# Side chains at the interface of a minibinder and a bacterial isomerase

The binder covered two helices and their neighbouring loops on 5-carboxymethyl-2-hydroxymuconate isomerase from Roseobacteraceae, where acidic side chains surround a nonpolar patch of alanines and a phenylalanine. The design was an 85-residue minibinder that met this surface with two helices of its own. All structures and binding effects here were computed, and however plausible they look, none was measured.

Target sequence: MPHLTLEHSAPLAESHDLQALCQALFDSLAALPEVPNPSSLKIRTIPCPVWVIGSEPSSFVHGTLLALPGRTDAQKAAMTAAVISTLSEFLPDVGSLSVNFGVLDAAYDKRTL

Starting binder: GSERSRRRREAYRAFARLLRRRAEEYLRLYRYYAANGGPPGIIRQYKVAVPHYRRLAAQFMRRYREQLEEEEEEDDDHHHHHHHD

Each trial was made on the working design, meaning the best so far, and compared with it. Residues belong to the binder unless identified as the target's.

## Around target Asp17 and Asp27

The first trial was Leu19Pro + Ile42Val. Leu19, in helix 1, rested against target Asp27, while Ile42, in helix 2, touched target His16 and shared a backbone hydrogen bond with target Ser15. Predicted binding was weaker. Val42 kept those contacts, but Pro19 made no lasting one. Proline disrupts helices and is the likelier culprit, though the swaps were not tested separately.

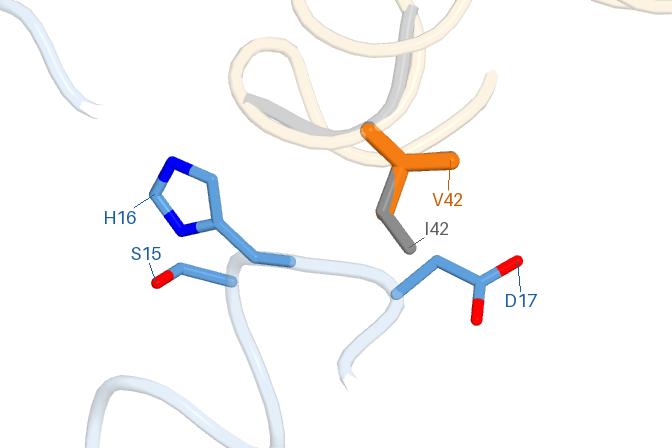
Ile42Val beside target Ser15, His16 and Asp17, with the old side chain gray, the new one orange and target residues blue. Throughout, dashed lines are the polar contacts of just the one model drawn; the text goes by what most predictions agree on, which may be fewer bonds.

Arg22Asn replaced a helix 1 arginine that lay against target Gln23 and formed a salt bridge with target Asp27. The swap was predicted to be highly damaging. The binder could no longer be placed reliably, probably because short, neutral asparagine cannot supply that bridge.

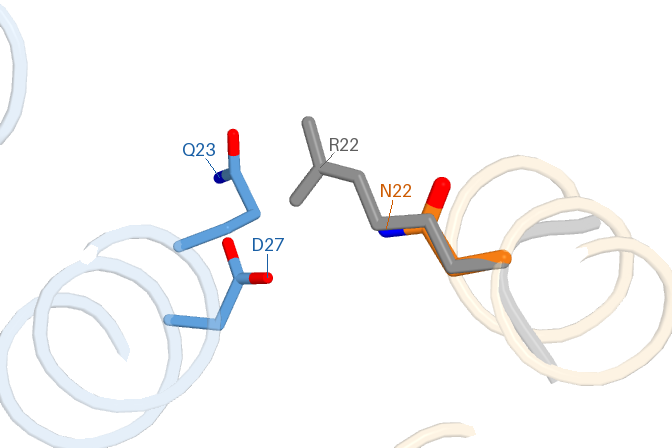
Arg22Asn overlaid on the earlier pose, with target Gln23 and Asp27.

In helix 2, Gln45Leu changed a residue that touched target Asp17 and Phe90 and hydrogen-bonded to the Asp17 backbone. Predicted binding was essentially unchanged, and the working design kept glutamine. Leucine leaned on target His16 and Phe90, so nonpolar contact may have offset the lost bond.

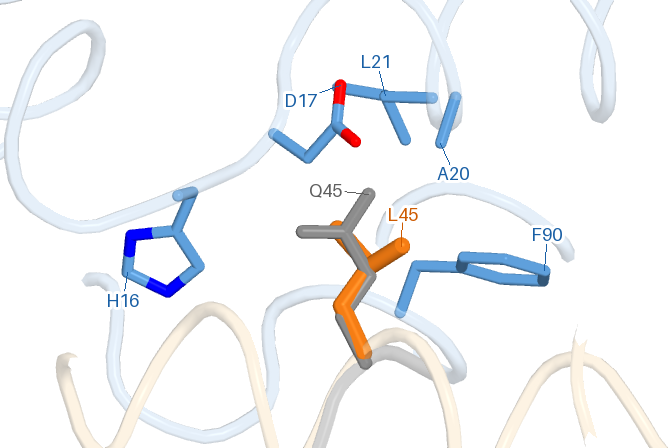
Gln45Leu among target His16, Asp17, Ala20, Leu21 and Phe90.

Next came Tyr46Ile, at a helix 2 tyrosine that lay against target Asp17 and hydrogen-bonded to it. This variant was expected to be a much weaker binder. No dependable binding mode emerged, plausibly because isoleucine has neither tyrosine's reach nor its hydroxyl.

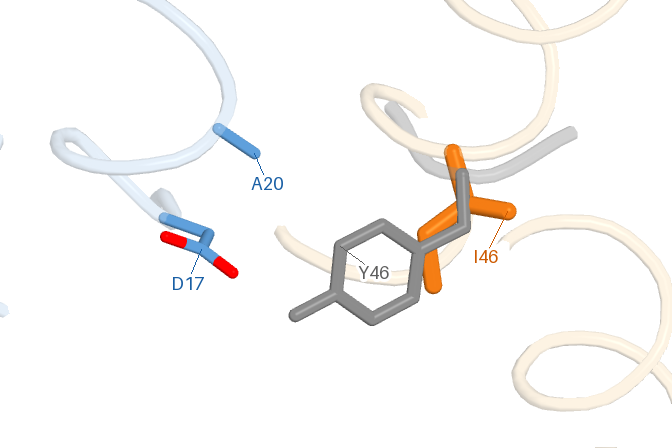
Tyr46Ile superimposed on the earlier pose, near target Asp17 and Ala20.

## Across the two target helices

His52Gln + Arg63Met altered two sites further along helix 2. His52 hydrogen-bonded to target Ser28 and Glu89 and touched target Glu89 and Phe90, while Arg63 bonded to the backbone of target Ala31. Predicted binding was sharply reduced, and the binder's position became uncertain. Losing the ring, the arginine's hydrogen bond or both could have been responsible.

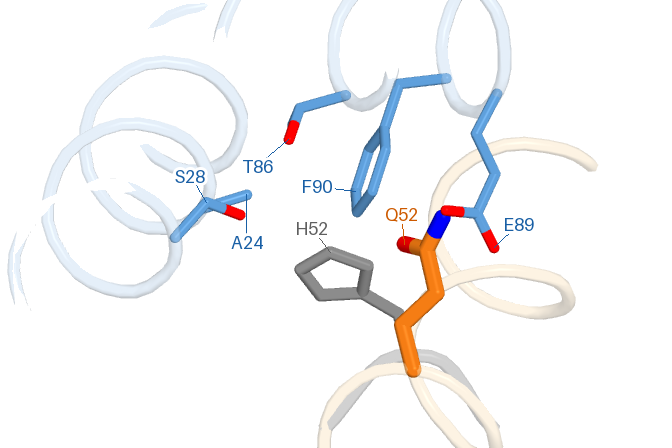
His52Gln overlaid on the earlier pose, with target Ala24, Ser28, Thr86, Glu89 and Phe90.

Arg22Tyr put an aromatic ring in place of the arginine that met target Gln23 and Asp27. Predicted binding was far weaker. Tyrosine only grazed target Asp27, suggesting that bulk could not substitute for a positive charge.

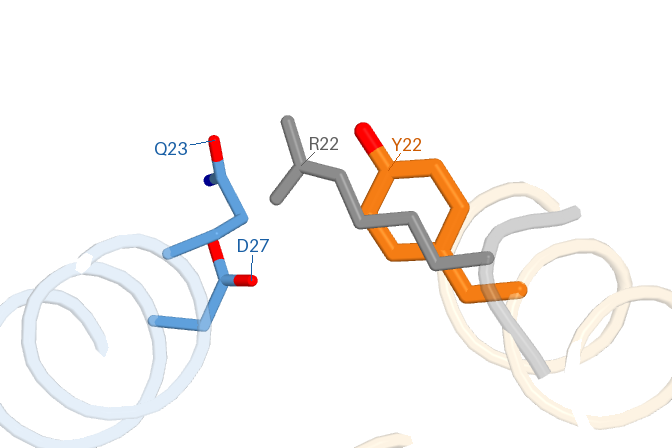
Arg22Tyr beside target Gln23 and Asp27.

His52Phe exchanged the histidine bonded to target Ser28 and Glu89 for a nonpolar ring. Predicted binding was improved, and this became the working design. Phe52 gave up the hydrogen bonds but nestled against target Ala24, Thr86, Glu89 and Phe90. The space between the target helices apparently rewarded hydrophobic contact more than polar bonds, which must compete with water.

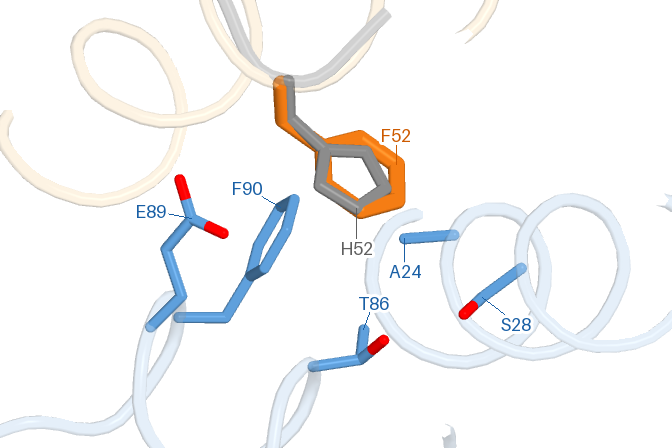
His52Phe among target Ala24, Ser28, Thr86, Glu89 and Phe90.

## The loops by target His16 and Phe90

Ile42Met + Val48Arg changed the isoleucine on target Ser15 and His16 and a helix 2 valine on target Glu89 and Phe90. The pair was predicted to be advantageous, and both swaps joined the working design. Met42 retained the backbone bond and the contact with target His16. Arg48 hydrogen-bonded to the backbone of target Glu89 and lay along target Phe90 and Pro92. Elsewhere, Pro39 reached target Ser15 and Phe52 lost touch with target Glu89. Arginine's long stem and polar tip may have helped, but neither swap can be credited alone.

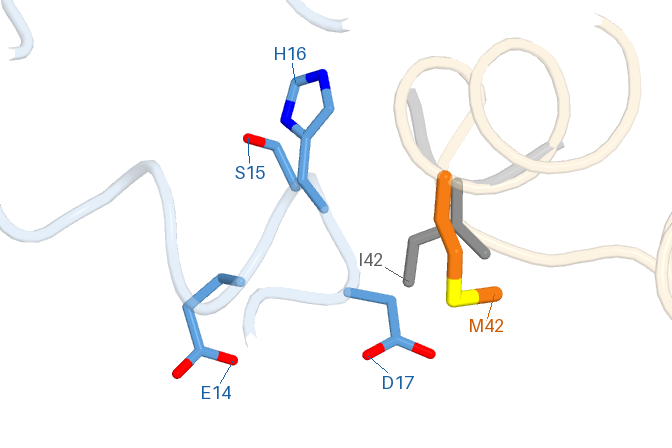
Ile42Met beside target Glu14, Ser15, His16 and Asp17.

Gln45Asn shortened the glutamine, which now touched target His16, Asp17 and Phe90 and still bonded to the Asp17 backbone. The result was expected to be a far weaker binder. Asn45 touched target His16 and bonded to the backbones of target Asp17 and Phe90, but neither it nor Arg48 packed against Phe90 any longer. That loss may have outweighed the gains, which included Phe52 touching target Glu89 and Tyr53 bonding to the backbone of target Gln23.

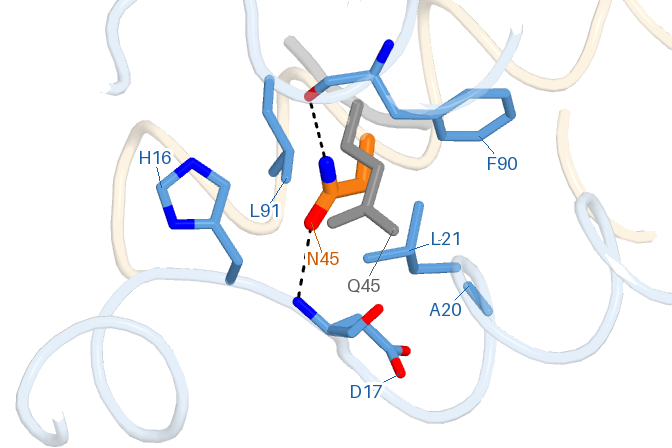
Gln45Asn with target His16, Asp17, Phe90 and their neighbours.

Gln45Ser + Ala58Arg combined a swap of the same glutamine with one at a helix 2 alanine that had no regular target partner. Predicted binding was reduced. Ser45 only bonded to the backbone of target Phe90, and Arg58 found no lasting contact. Arg48 gained a salt bridge to target Glu89 but left target Phe90, and Arg44 came away from target Pro92. Looser packing was again a plausible cause.

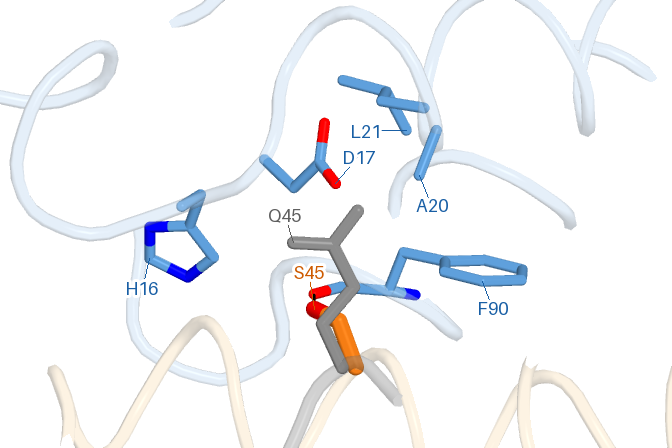
Gln45Ser among target His16, Asp17, Ala20, Leu21 and Phe90.

Gln45Phe placed a large ring where glutamine spanned target His16, Asp17 and Phe90. It was predicted to be severely damaging. The ring contacted target Ala20, Leu21 and Phe90 but abandoned target His16 and Asp17, so holding that loop probably mattered too.

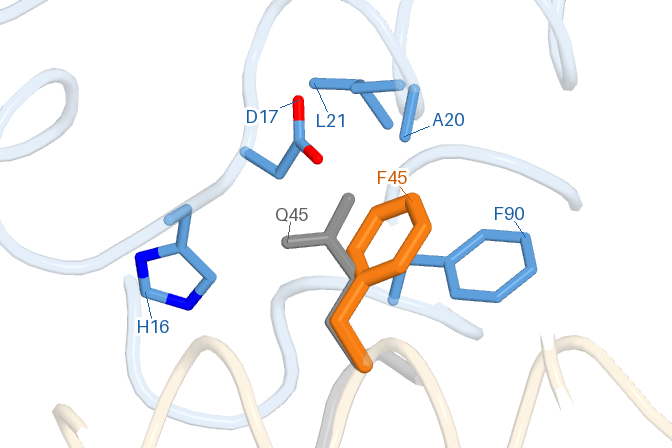
Gln45Phe with target His16, Asp17, Ala20, Leu21 and Phe90.

## Target Asp27, Phe90 and the periphery

Arg22Leu put a hydrophobic side chain in place of the arginine on target Gln23 and Asp27. Predicted binding was greatly reduced, with no trustworthy placement of the binder. Like asparagine and tyrosine, leucine is uncharged, which points to the missing salt bridge as the shared problem.

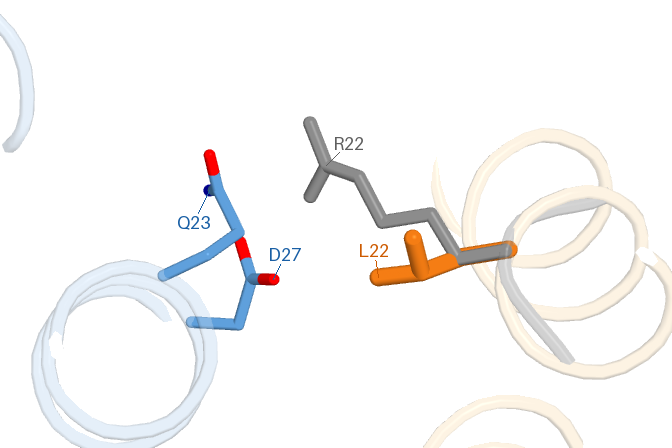
Arg22Leu laid over the earlier pose, beside target Gln23 and Asp27.

Gln45Ser was then tried alone, trimming the side chain that reached target His16, Asp17 and Phe90. Predicted binding was weaker. Serine again bonded only to the backbone of target Phe90, and Arg48 again lost its contact with that residue, so these changes did not require Ala58Arg. The contacts do not explain why serine cost less than asparagine.

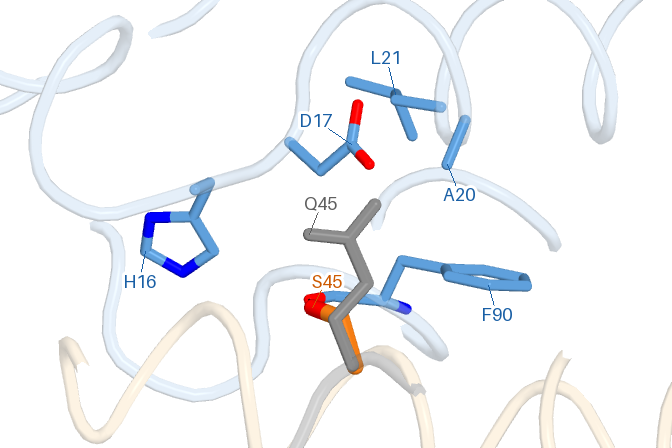
Gln45Ser near target His16, Asp17, Ala20, Leu21 and Phe90.

Tyr53Leu removed a helix 2 tyrosine that rested on target Asp27 and hydrogen-bonded both to it and to the backbone of target Ala24. The variant was expected to be a weaker binder. Leucine still touched target Asp27, leaving the lost hydrogen bonds as the likely reason.

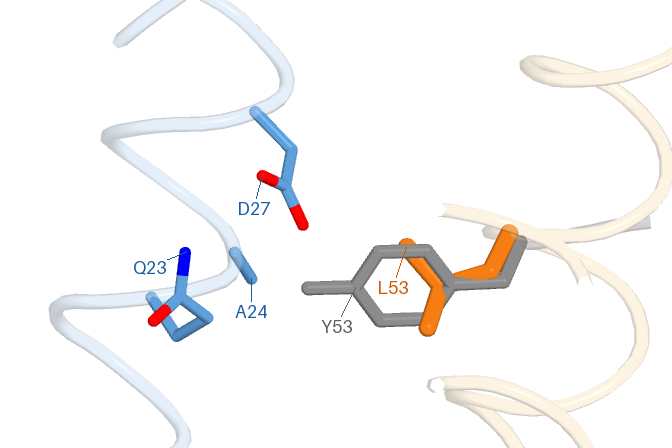
Tyr53Leu beside target Gln23, Ala24 and Asp27.

Glu70Ala removed a charge far along helix 2, at a residue with no persistent target contact. The swap was predicted to be tolerated, with about the same binding, and was not carried forward. Alanine made no lasting contact either, presumably the reason it mattered so little.

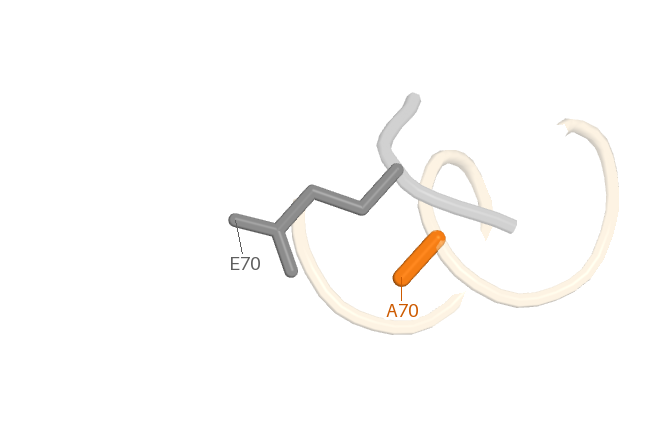
Glu70Ala, with no target residue near enough to draw.

Leu19Lys introduced a positive charge where leucine touched target Asp27. Predicted binding was about unchanged, so leucine stayed. Lysine kept the contact and added a salt bridge to that aspartate. The cost of shedding water from the charges may have cancelled the gain.

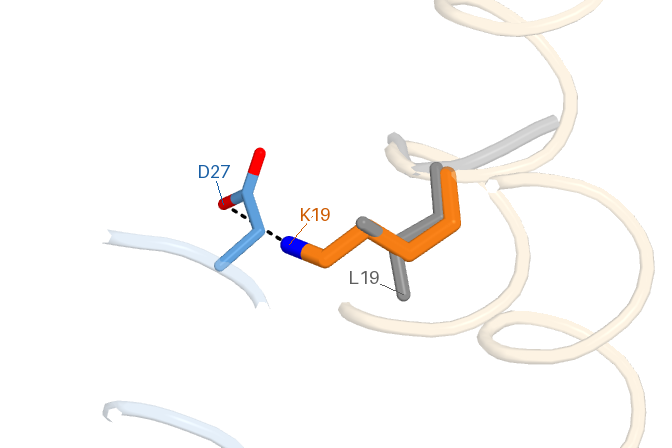
Leu19Lys beside target Asp27.

## The interface as a whole

The best design carried Ile42Met + Val48Arg + His52Phe. Its interface was modelled with confidence, and it was expected to be a much stronger binder than the starting design.

Final binder: GSERSRRRREAYRAFARLLRRRAEEYLRLYRYYAANGGPPGMIRQYKRAVPFYRRLAAQFMRRYREQLEEEEEEDDDHHHHHHHD

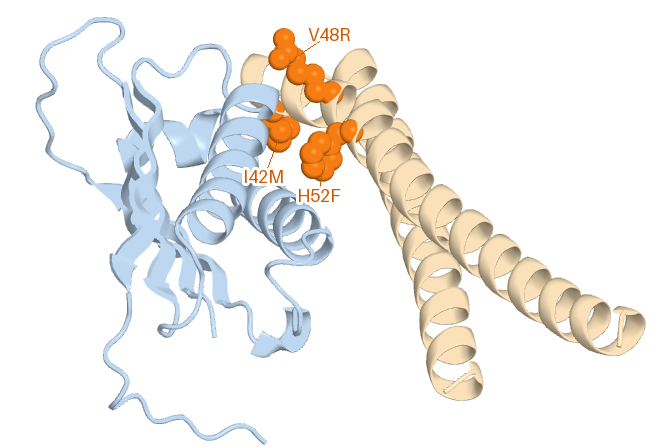
The final complex, with the target pale blue, the binder pale orange and side chains that differ from the start as orange spheres.

The predictions favored a hydrophobic centre flanked by polar anchors. Phenylalanine at binder position 52 suited the patch of target Ala24, Thr86 and Phe90. The anchors were Arg22 and Tyr53 on target Asp27, and Tyr46 on target Asp17. At the loops, the long side chains of Met42 and Arg48 were favored as a pair. Position 45 appeared to need a medium-length side chain that packed against both target Phe90 and the target's His16–Asp17 loop, as glutamine did, and as leucine did in the starting design.

The predictions argued against uncharged residues at 22, aliphatic replacements for Tyr46 or Tyr53, short polar or bulky aromatic residues at 45, and probably proline within helix 1. An added hydrogen bond or salt bridge did not guarantee stronger predicted binding, particularly when packing was lost along the way.